# Shaping a minibinder against a DUF424 domain-containing protein

A site made largely of beta strands poses a double chemical problem. Its exposed backbone groups need hydrogen-bond partners, while its greasy side chains need to be covered without stranding their polar neighbours away from water. The target here, a DUF424 domain-containing protein from the TACK group, presented such a site to a 76-residue minibinder.

Target sequence: MMMVEVEVYVKVHHHGKDIVVAVCDEDLLGKTFTDGPLKIEVSERFYGGEKVKVEEAMRIAKRATIANFLGKNSVKYAIKSKIIHKDAVIEVASIPHAQMIKII

Starting binder sequence: DDDEMMAYGEDLLRFIIPDITILKTEVERLSSDRWKVTIYYRINSDPKSIIWKGELILRRIGDTLYYIGYSIEYYN

In silico complex, binder last:
Amino acid sequence: MMMVEVEVYVKVHHHGKDIVVAVCDEDLLGKTFTDGPLKIEVSERFYGGEKVKVEEAMRIAKRATIANFLGKNSVKYAIKSKIIHKDAVIEVASIPHAQMIKII
Amino acid sequence: DDDEMMAYGEDLLRFIIPDITILKTEVERLSSDRWKVTIYYRINSDPKSIIWKGELILRRIGDTLYYIGYSIEYYN
Repeated sequence: MMMVEVEVYVKVHHHGKDIVVAVCDEDLLGKTFTDGPLKIEVSERFYGGEKVKVEEAMRIAKRATIANFLGKNSVKYAIKSKIIHKDAVIEVASIPHAQMIKII
Repeated sequence: DDDEMMAYGEDLLRFIIPDITILKTEVERLSSDRWKVTIYYRINSDPKSIIWKGELILRRIGDTLYYIGYSIEYYN
């Protein structure tokens, strides 16, 4: 029984044959993080879509050919929804990040 | 299909470091289900124009490709 509502940002991009879904935690949008030579910009252009319940974002992401998840909640629920394999999570600037690409 | 792996790696790198110019991309198959994509790039805001070498590891599980690691170093 899940009574806690977790919300995330989700944005859908169409790029050629690909449907790209970008999901990020609510508190990350618009922020920039640095990890050595790496710079993550949580840009509104890529992530700045609709704020929705995390379950809705996962339903949207299941239709994607490329799905990108940034943040603790976004990645956790992507794993629970079987969109992201648990071994395919990295951390950049201590922020969980995962991406999947459908092939075939 | 090497071209697709290169493109996937380039897209992943641009997500991590969006303001870059990619100079060269190479792909090496490591196993039946893993690829190394090596990308030589510079960071556009860097006045020294240092060239970086990024290595991204992609793994196929079923019909899905996942990003499982990276490393970055200076390239001379």

All structures were modelled, so every effect on binding below is a prediction rather than a measurement. Each mutant was made from, and compared with, the best design so far, called the working design.

## Thr64 to Asn

In the model, changing Thr64 to Asn rendered the binder about as sticky as before, and the starting design was retained. On the binder's fourth strand, threonine had touched target Met100 and hydrogen-bonded to target Lys102. Asparagine kept only the methionine contact, and binder Asp63 lost its salt bridge to the same lysine. These polar links apparently contributed little, perhaps because water competed for them.

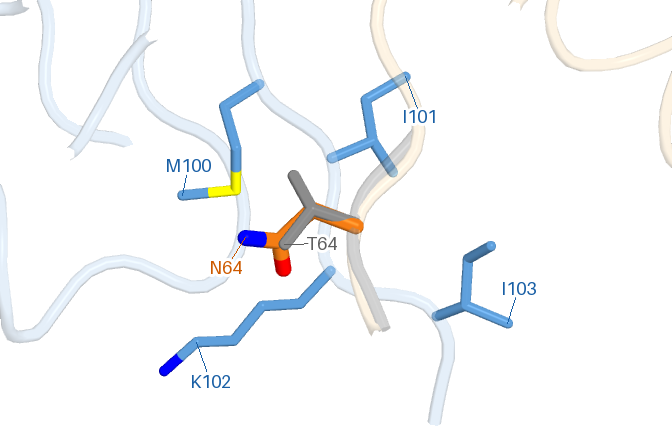
Thr64 to Asn, with the old side chain gray, the new one orange, and target Met100, Ile101, Lys102 and Ile103 blue. These views use one predicted model apiece and draw its polar contacts as dashes; the description keeps to bonds found in a majority of the models.

## Phe15 to Glu

The Phe15 to Glu mutant had weaker predicted binding than the working design and was set aside. From the binder's first helix, phenylalanine had rested against target Phe46, Tyr47, Asn68 and His97. The mutant could not be placed reliably on the target, so its contacts were unknown, but burying a carboxylate beside aromatic rings would plausibly be costly.

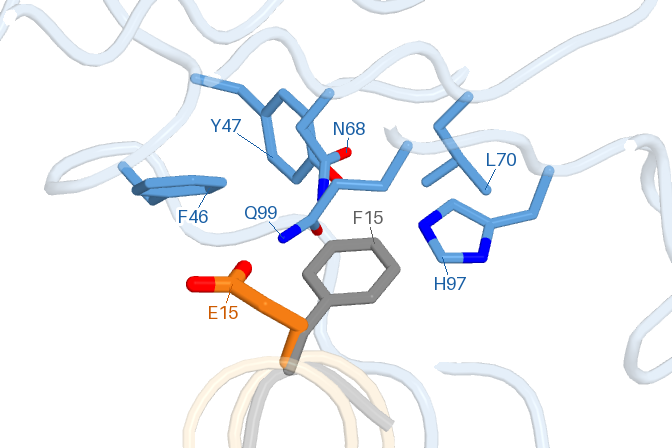
Phe15 to Glu, laid onto the earlier design's pose, near target Phe46, Tyr47, Asn68 and His97.

## Leu12 to Met

Changing Leu12 to Met was expected to improve binding greatly, and this mutant became the working design. Leucine, also in the first helix, had made no consistent contact with the target. Methionine lay against target Gln99 and Ile101 and gained a backbone hydrogen bond to that glutamine. Binder Phe15 shifted too, leaving target Tyr47 and His97 for Val20, Ile66 and Gln99. A flexible, unbranched side chain probably reached a surface that forked leucine could not.

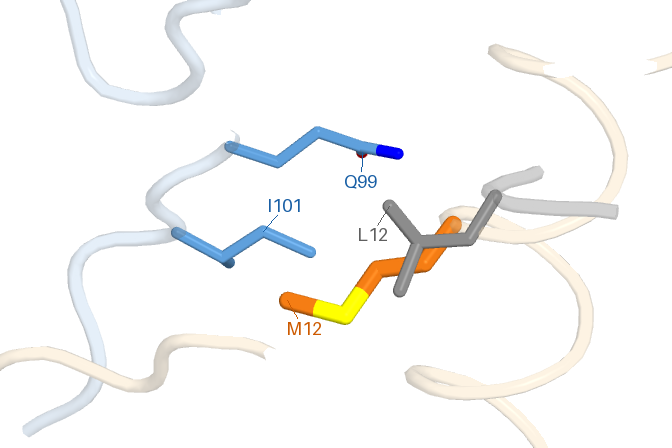
Leu12 to Met beside target Gln99 and Ile101.

## Ile72 to Ala

For Ile72 to Ala, the prediction was that binding held, and the change was not adopted. This fourth-strand position traded target Leu38 for Pro37. Binder Tyr70 lost target Ile90 and Val92, while binder Asp63 and Leu65 picked up target Ile104 and Ile103, respectively. Gains at one end of the strand may have offset losses at the other.

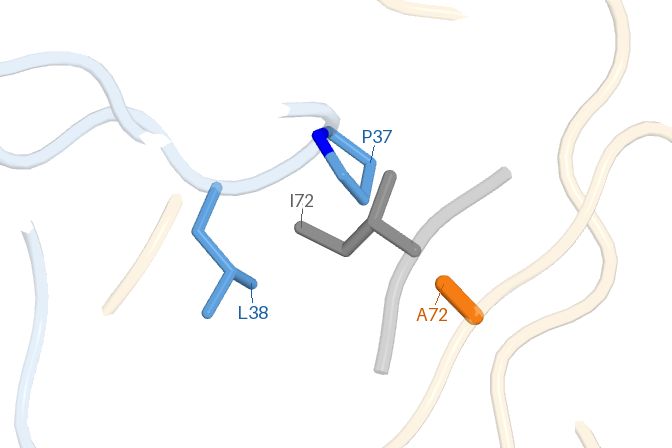
Ile72 to Ala beside target Pro37 and Leu38.

## Tyr8 to Phe

With Tyr8 changed to Phe, computed binding came out weaker, so tyrosine stayed. Either ring reached from the first helix to target Ile101 and Ile103. The contact that disappeared lay elsewhere, a hydrogen bond from binder Tyr66 to the backbone of target Ile83. The local contacts did not explain why the hydroxyl mattered.

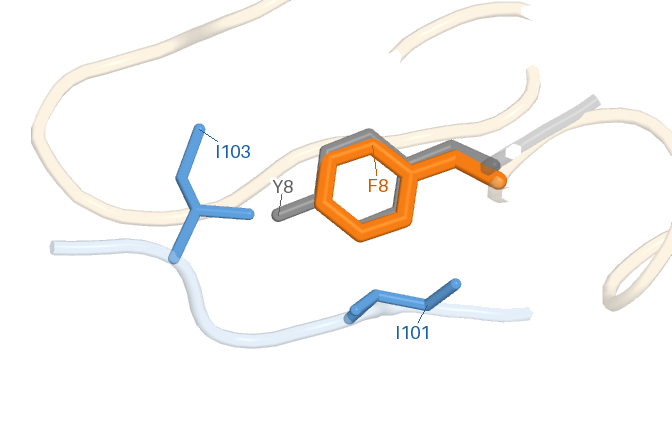
Tyr8 to Phe beside target Ile101 and Ile103.

## Phe15 to Thr

If Phe15 was changed to Thr, predicted binding was far poorer, and the mutant was dropped. The ring had spanned target Val20, Phe46, Ile66, Asn68 and Gln99, whereas threonine reached only the glutamine, to which it hydrogen-bonded. That bond seemingly could not repay the cost of placing a polar side chain in a largely greasy patch. Threonine's beta branching also tends to suit helices poorly.

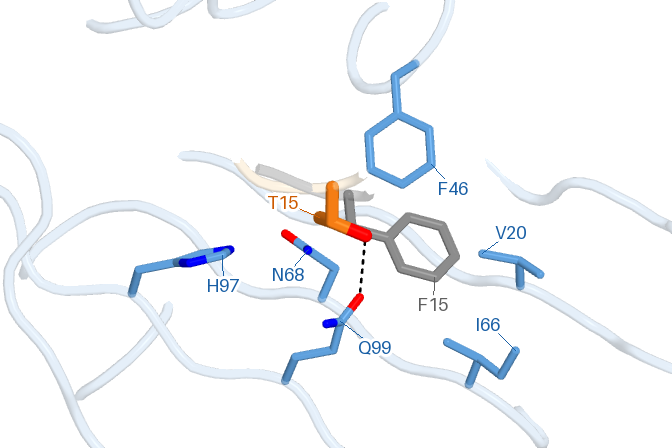
Phe15 to Thr among target Val20, Phe46, Ile66, Asn68 and Gln99.

## Leu65 to Tyr and Ile68 to Arg

Together, Leu65 to Tyr and Ile68 to Arg rendered the modelled binder far less sticky, and neither was kept. On the fourth strand, the leucine had paired backbone to backbone with target Ile101, and the isoleucine had covered target Ala88. No trustworthy bound arrangement emerged for the mutant. Added bulk or charge might have disrupted the strand pairing, but this mutant alone could not separate the two changes.

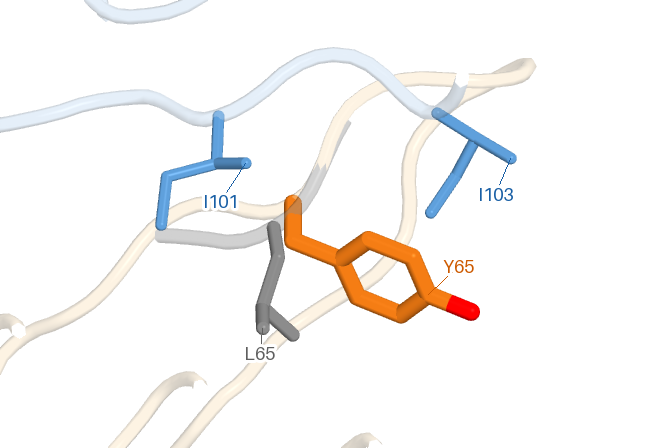
Leu65 to Tyr beside target Ile101 and Ile103.

## Phe15 to Asp and Ile72 to Phe

The mutant combining Phe15 to Asp with Ile72 to Phe had far weaker computed binding and was discarded. Of the old ring's contacts, aspartate retained only target Gln99, and binder Met12 lost its backbone hydrogen bond to that residue. The binder's new Phe72 touched target Pro37 as well as Leu38. Aspartate was the likelier culprit, given how glutamate and threonine had fared there, although it was not tested alone.

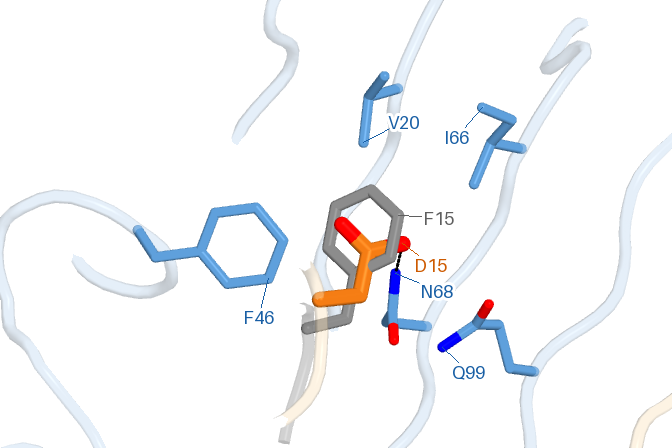
Phe15 to Asp among target Val20, Phe46, Ile66, Asn68 and Gln99.

## Tyr67 to Arg

Changing Tyr67 to Arg was expected to improve binding, and it joined Met12 in the working design. Arginine preserved this fourth-strand position's contacts with target Ile90 and Gln99, and added hydrogen bonds to target Gln99 and His97, including the histidine's backbone. Its long hydrocarbon stem probably stood in for the ring while its guanidinium tip satisfied polar groups. Elsewhere, binder Leu65 gained target Ile103, while binder Phe15 and Tyr70 lost target Gln99 and Val92, respectively.

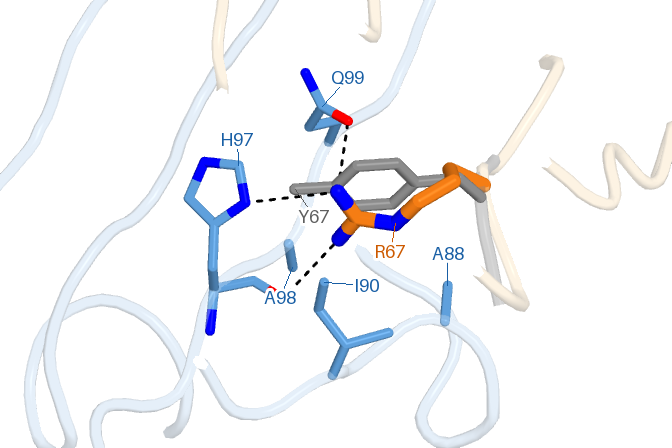
Tyr67 to Arg near target Ile90, His97 and Gln99.

## Phe15 to Gly

For Phe15 to Gly, the prediction was that binding improved, and the change was carried forward. The ring's contacts with target Val20, Phe46, Ile66 and Asn68 gave way to glancing ones at most. However, binder Asp11 now reached target Ile66, despite nearing the like charge of target Asp18, and binder Met12 reached target Met100.

Removing the side chain may have let the helix settle closer. Unlike glutamate, threonine or aspartate, glycine would bring no polar side chain into the patch, although those residues had been tried in earlier backgrounds.

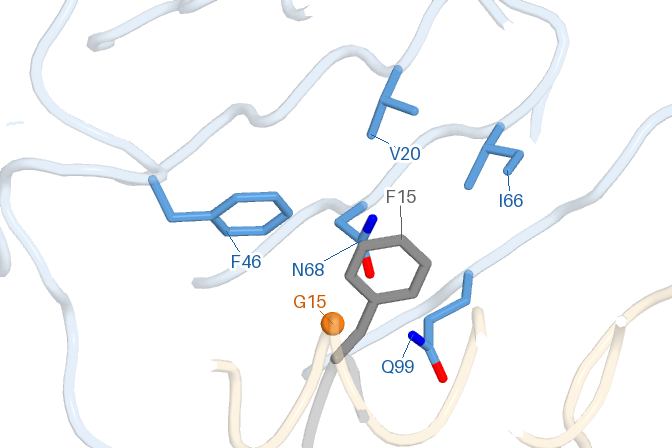
Phe15 to Gly among target Val20, Phe46, Ile66, Asn68 and Gln99.

## Trp52 to Tyr and Ile72 to Ala

With Trp52 to Tyr and Ile72 to Ala, modelled binding came out stronger, and both entered the working design. On the third strand, tyrosine leaned on target Pro37 as tryptophan had. Alanine also kept that proline but gave up target Leu38. New hydrogen bonds joined binder Ser45 to target Glu41 and binder Tyr74 to the backbone of target Gly36, and binder Tyr70 regained target Val92.

Smaller side chains perhaps let their neighbours approach. Alanine alone had been neutral in an earlier background, so the gain could have come from the tyrosine, the pairing or the altered surroundings.

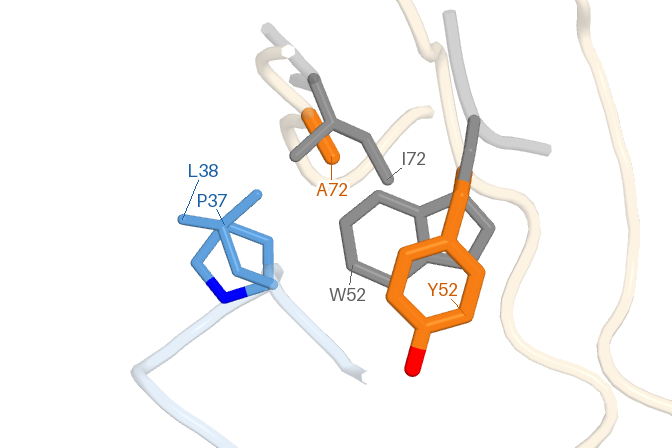
Ile72 to Ala and Trp52 to Tyr beside target Pro37 and Leu38.

## Tyr66 to Phe and Tyr70 to Lys

If Tyr66 to Phe and Tyr70 to Lys were made together, predicted binding was far poorer, so both fourth-strand tyrosines stayed. Phenylalanine maintained the contacts with target Ile84, His85, Ala88 and Met100, but lysine abandoned target Leu38 and Val92 and found no lasting partner. Binder Ile16 lost its backbone pairing with target Glu41, and binder Ile17 left target Lys39 and Glu41. The contacts cast suspicion on the lysine, a poor match for a greasy surface, without clearing the phenylalanine.

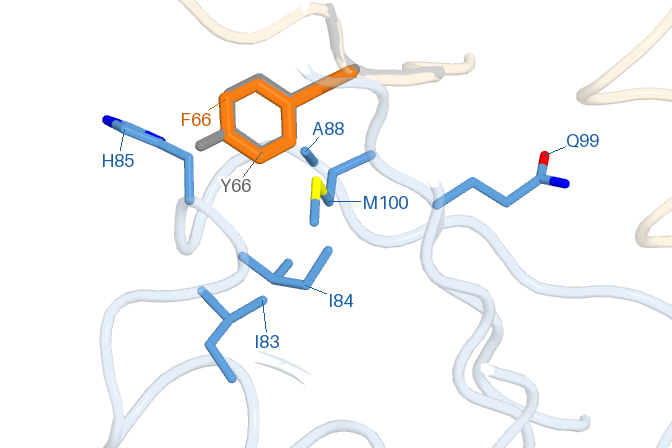
Tyr66 to Phe near target Ile84, His85, Ala88 and Met100.

## Pro18 to Asp

In the model, Pro18 to Asp left the binder neither clearly more nor less sticky, and proline was retained. This loop residue exchanged its contact with target Phe46 for a backbone hydrogen bond to target Glu41, a hydrogen bond to target Ser43 and a salt bridge with target Arg45. Meanwhile, binder Asp11 left target Ile66, and binder Ser45 lost its bond to target Glu41. The new polar links apparently just covered those losses and the cost of shedding water.

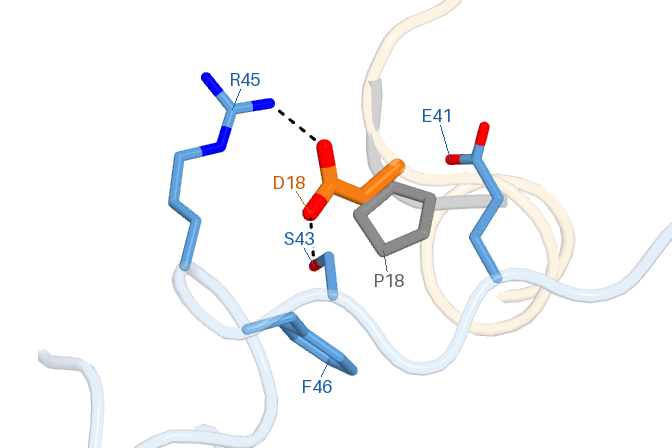
Pro18 to Asp near target Glu41, Ser43, Arg45 and Phe46.

## Ala72 to Asp

The Ala72 to Asp mutant had weaker predicted binding and was rejected. Alanine had sat against target Pro37, whereas aspartate merely grazed that proline and target Leu38. Binder Gly15 lost a backbone hydrogen bond to target Tyr47, and binder Ile16 lost both its contact with target Ile40 and its pairing with target Glu41. A charge beside this nonpolar patch may have unsettled the wider interface.

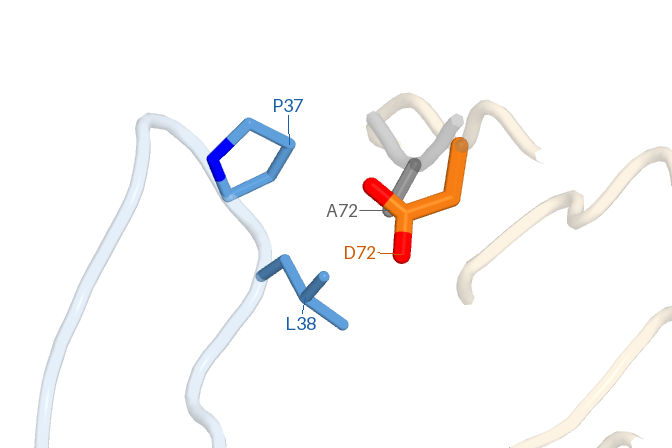
Ala72 to Asp beside target Pro37 and Leu38.

## Leu65 to Tyr

Changing Leu65 to Tyr alone was expected to leave binding much as it was, and leucine stayed. Both residues paired with the backbone of target Ile101 and touched target Ile103. Binder Arg67 gained a backbone pairing with target Gln99, while binder Thr64 lost its bond to target Lys102. This tolerance suggested that Ile68 to Arg had driven the earlier double mutant's large loss, though the background had since changed.

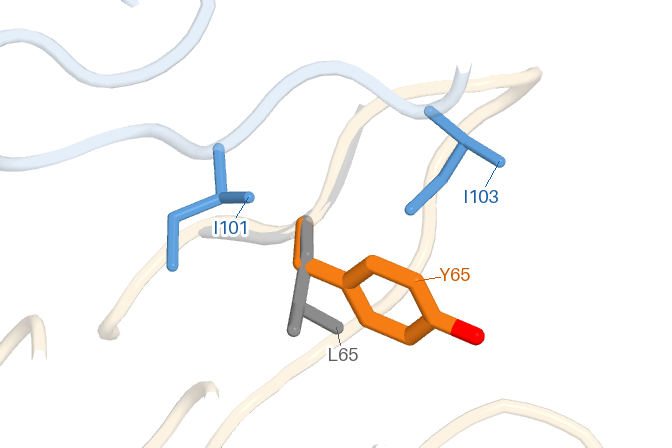
Leu65 to Tyr beside target Ile101 and Ile103.

## Leu65 to Ile

For Leu65 to Ile, computed binding held, and the working design was unchanged. Isoleucine kept the backbone pairing with target Ile101 and the contact with target Ile103, although binder Tyr8 lost the latter residue and binder Thr64 again lost its bond to target Lys102. This position seemed to work mainly through its backbone, which would explain why differently shaped side chains served equally well.

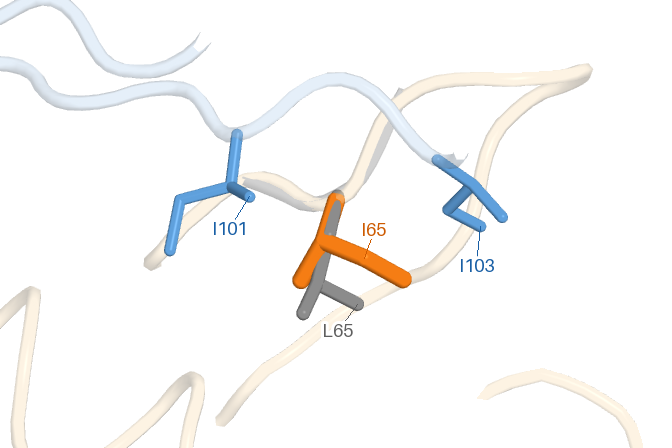
Leu65 to Ile beside target Ile101 and Ile103.

## Arg67 to Tyr and Tyr70 to Ile

With Arg67 to Tyr and Tyr70 to Ile, predicted binding came out weaker, and neither was kept. The restored tyrosine touched target Ile90, His97, Ala98 and Gln99 and hydrogen-bonded to the histidine, but lacked arginine's bonds to the glutamine and the histidine's backbone. Isoleucine held target Leu38 while swapping Val92 for Ile90. Binder Asp11, Met12 and Tyr74 also lost contacts. The result agreed with the earlier preference for arginine, though either change could have contributed.

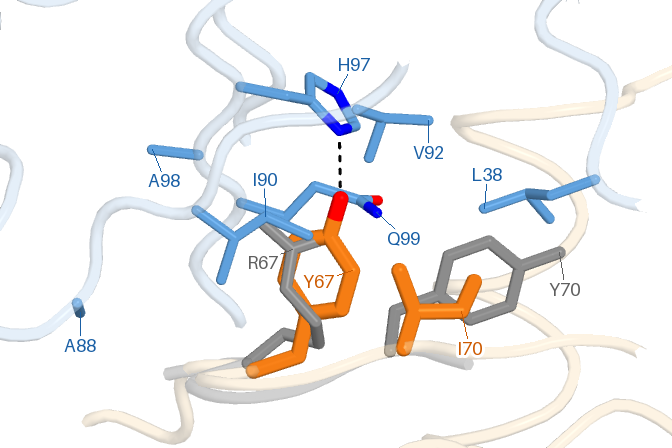
Arg67 to Tyr and Tyr70 to Ile near target Leu38, Ile90, Val92, His97 and Gln99.

## The final design

The best design overall carried Leu12 to Met, Phe15 to Gly, Trp52 to Tyr, Tyr67 to Arg and Ile72 to Ala. Its interface was modelled with confidence, and its predicted binding was far better than that of the start.

Final binder sequence: DDDEMMAYGEDMLRGIIPDITILKTEVERLSSDRWKVTIYYRINSDPKSIIYKGELILRRIGDTLYRIGYSAEYYN

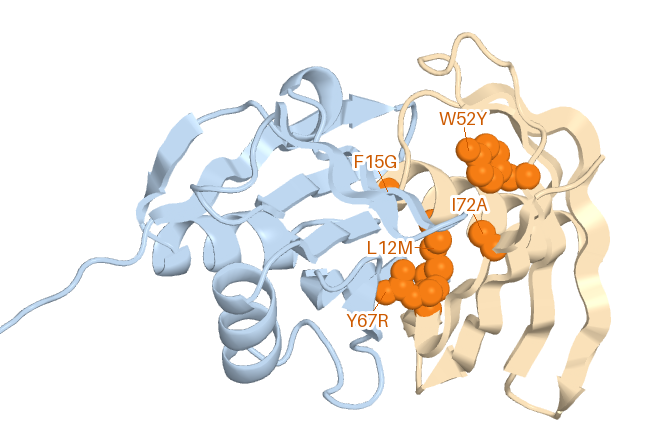
The whole final complex, with the target pale blue, the binder pale orange, and side chains that differ from the start as orange spheres.

## What this target wants from a binder

The predictions favored backbone pairing on both sides of the site, from binder residues 63 and 65 to target Ile103 and Ile101, and from binder Ile16 to target Glu41. In the binder's helix, they favored tyrosine at 8, flexible methionine at 12 and glycine at 15, where phenylalanine came second. Along its fourth strand, they favored arginine at 67, combining nonpolar contact with hydrogen bonds to target His97 and Gln99. The best design also kept tyrosines at 66 and 70 and isoleucine at 68 over largely greasy surface, and set its Tyr52 and small Ala72 against target Pro37.

The predictions disfavored polar or acidic side chains at binder position 15, a carboxylate at 72 and loss of the hydroxyl at 8. Positive charges at 68 and 70 were suspect, although tried only in double mutants. The changes at binder positions 18, 64 and 65 were tolerated, and extra polar contacts alone did not guarantee better predicted binding.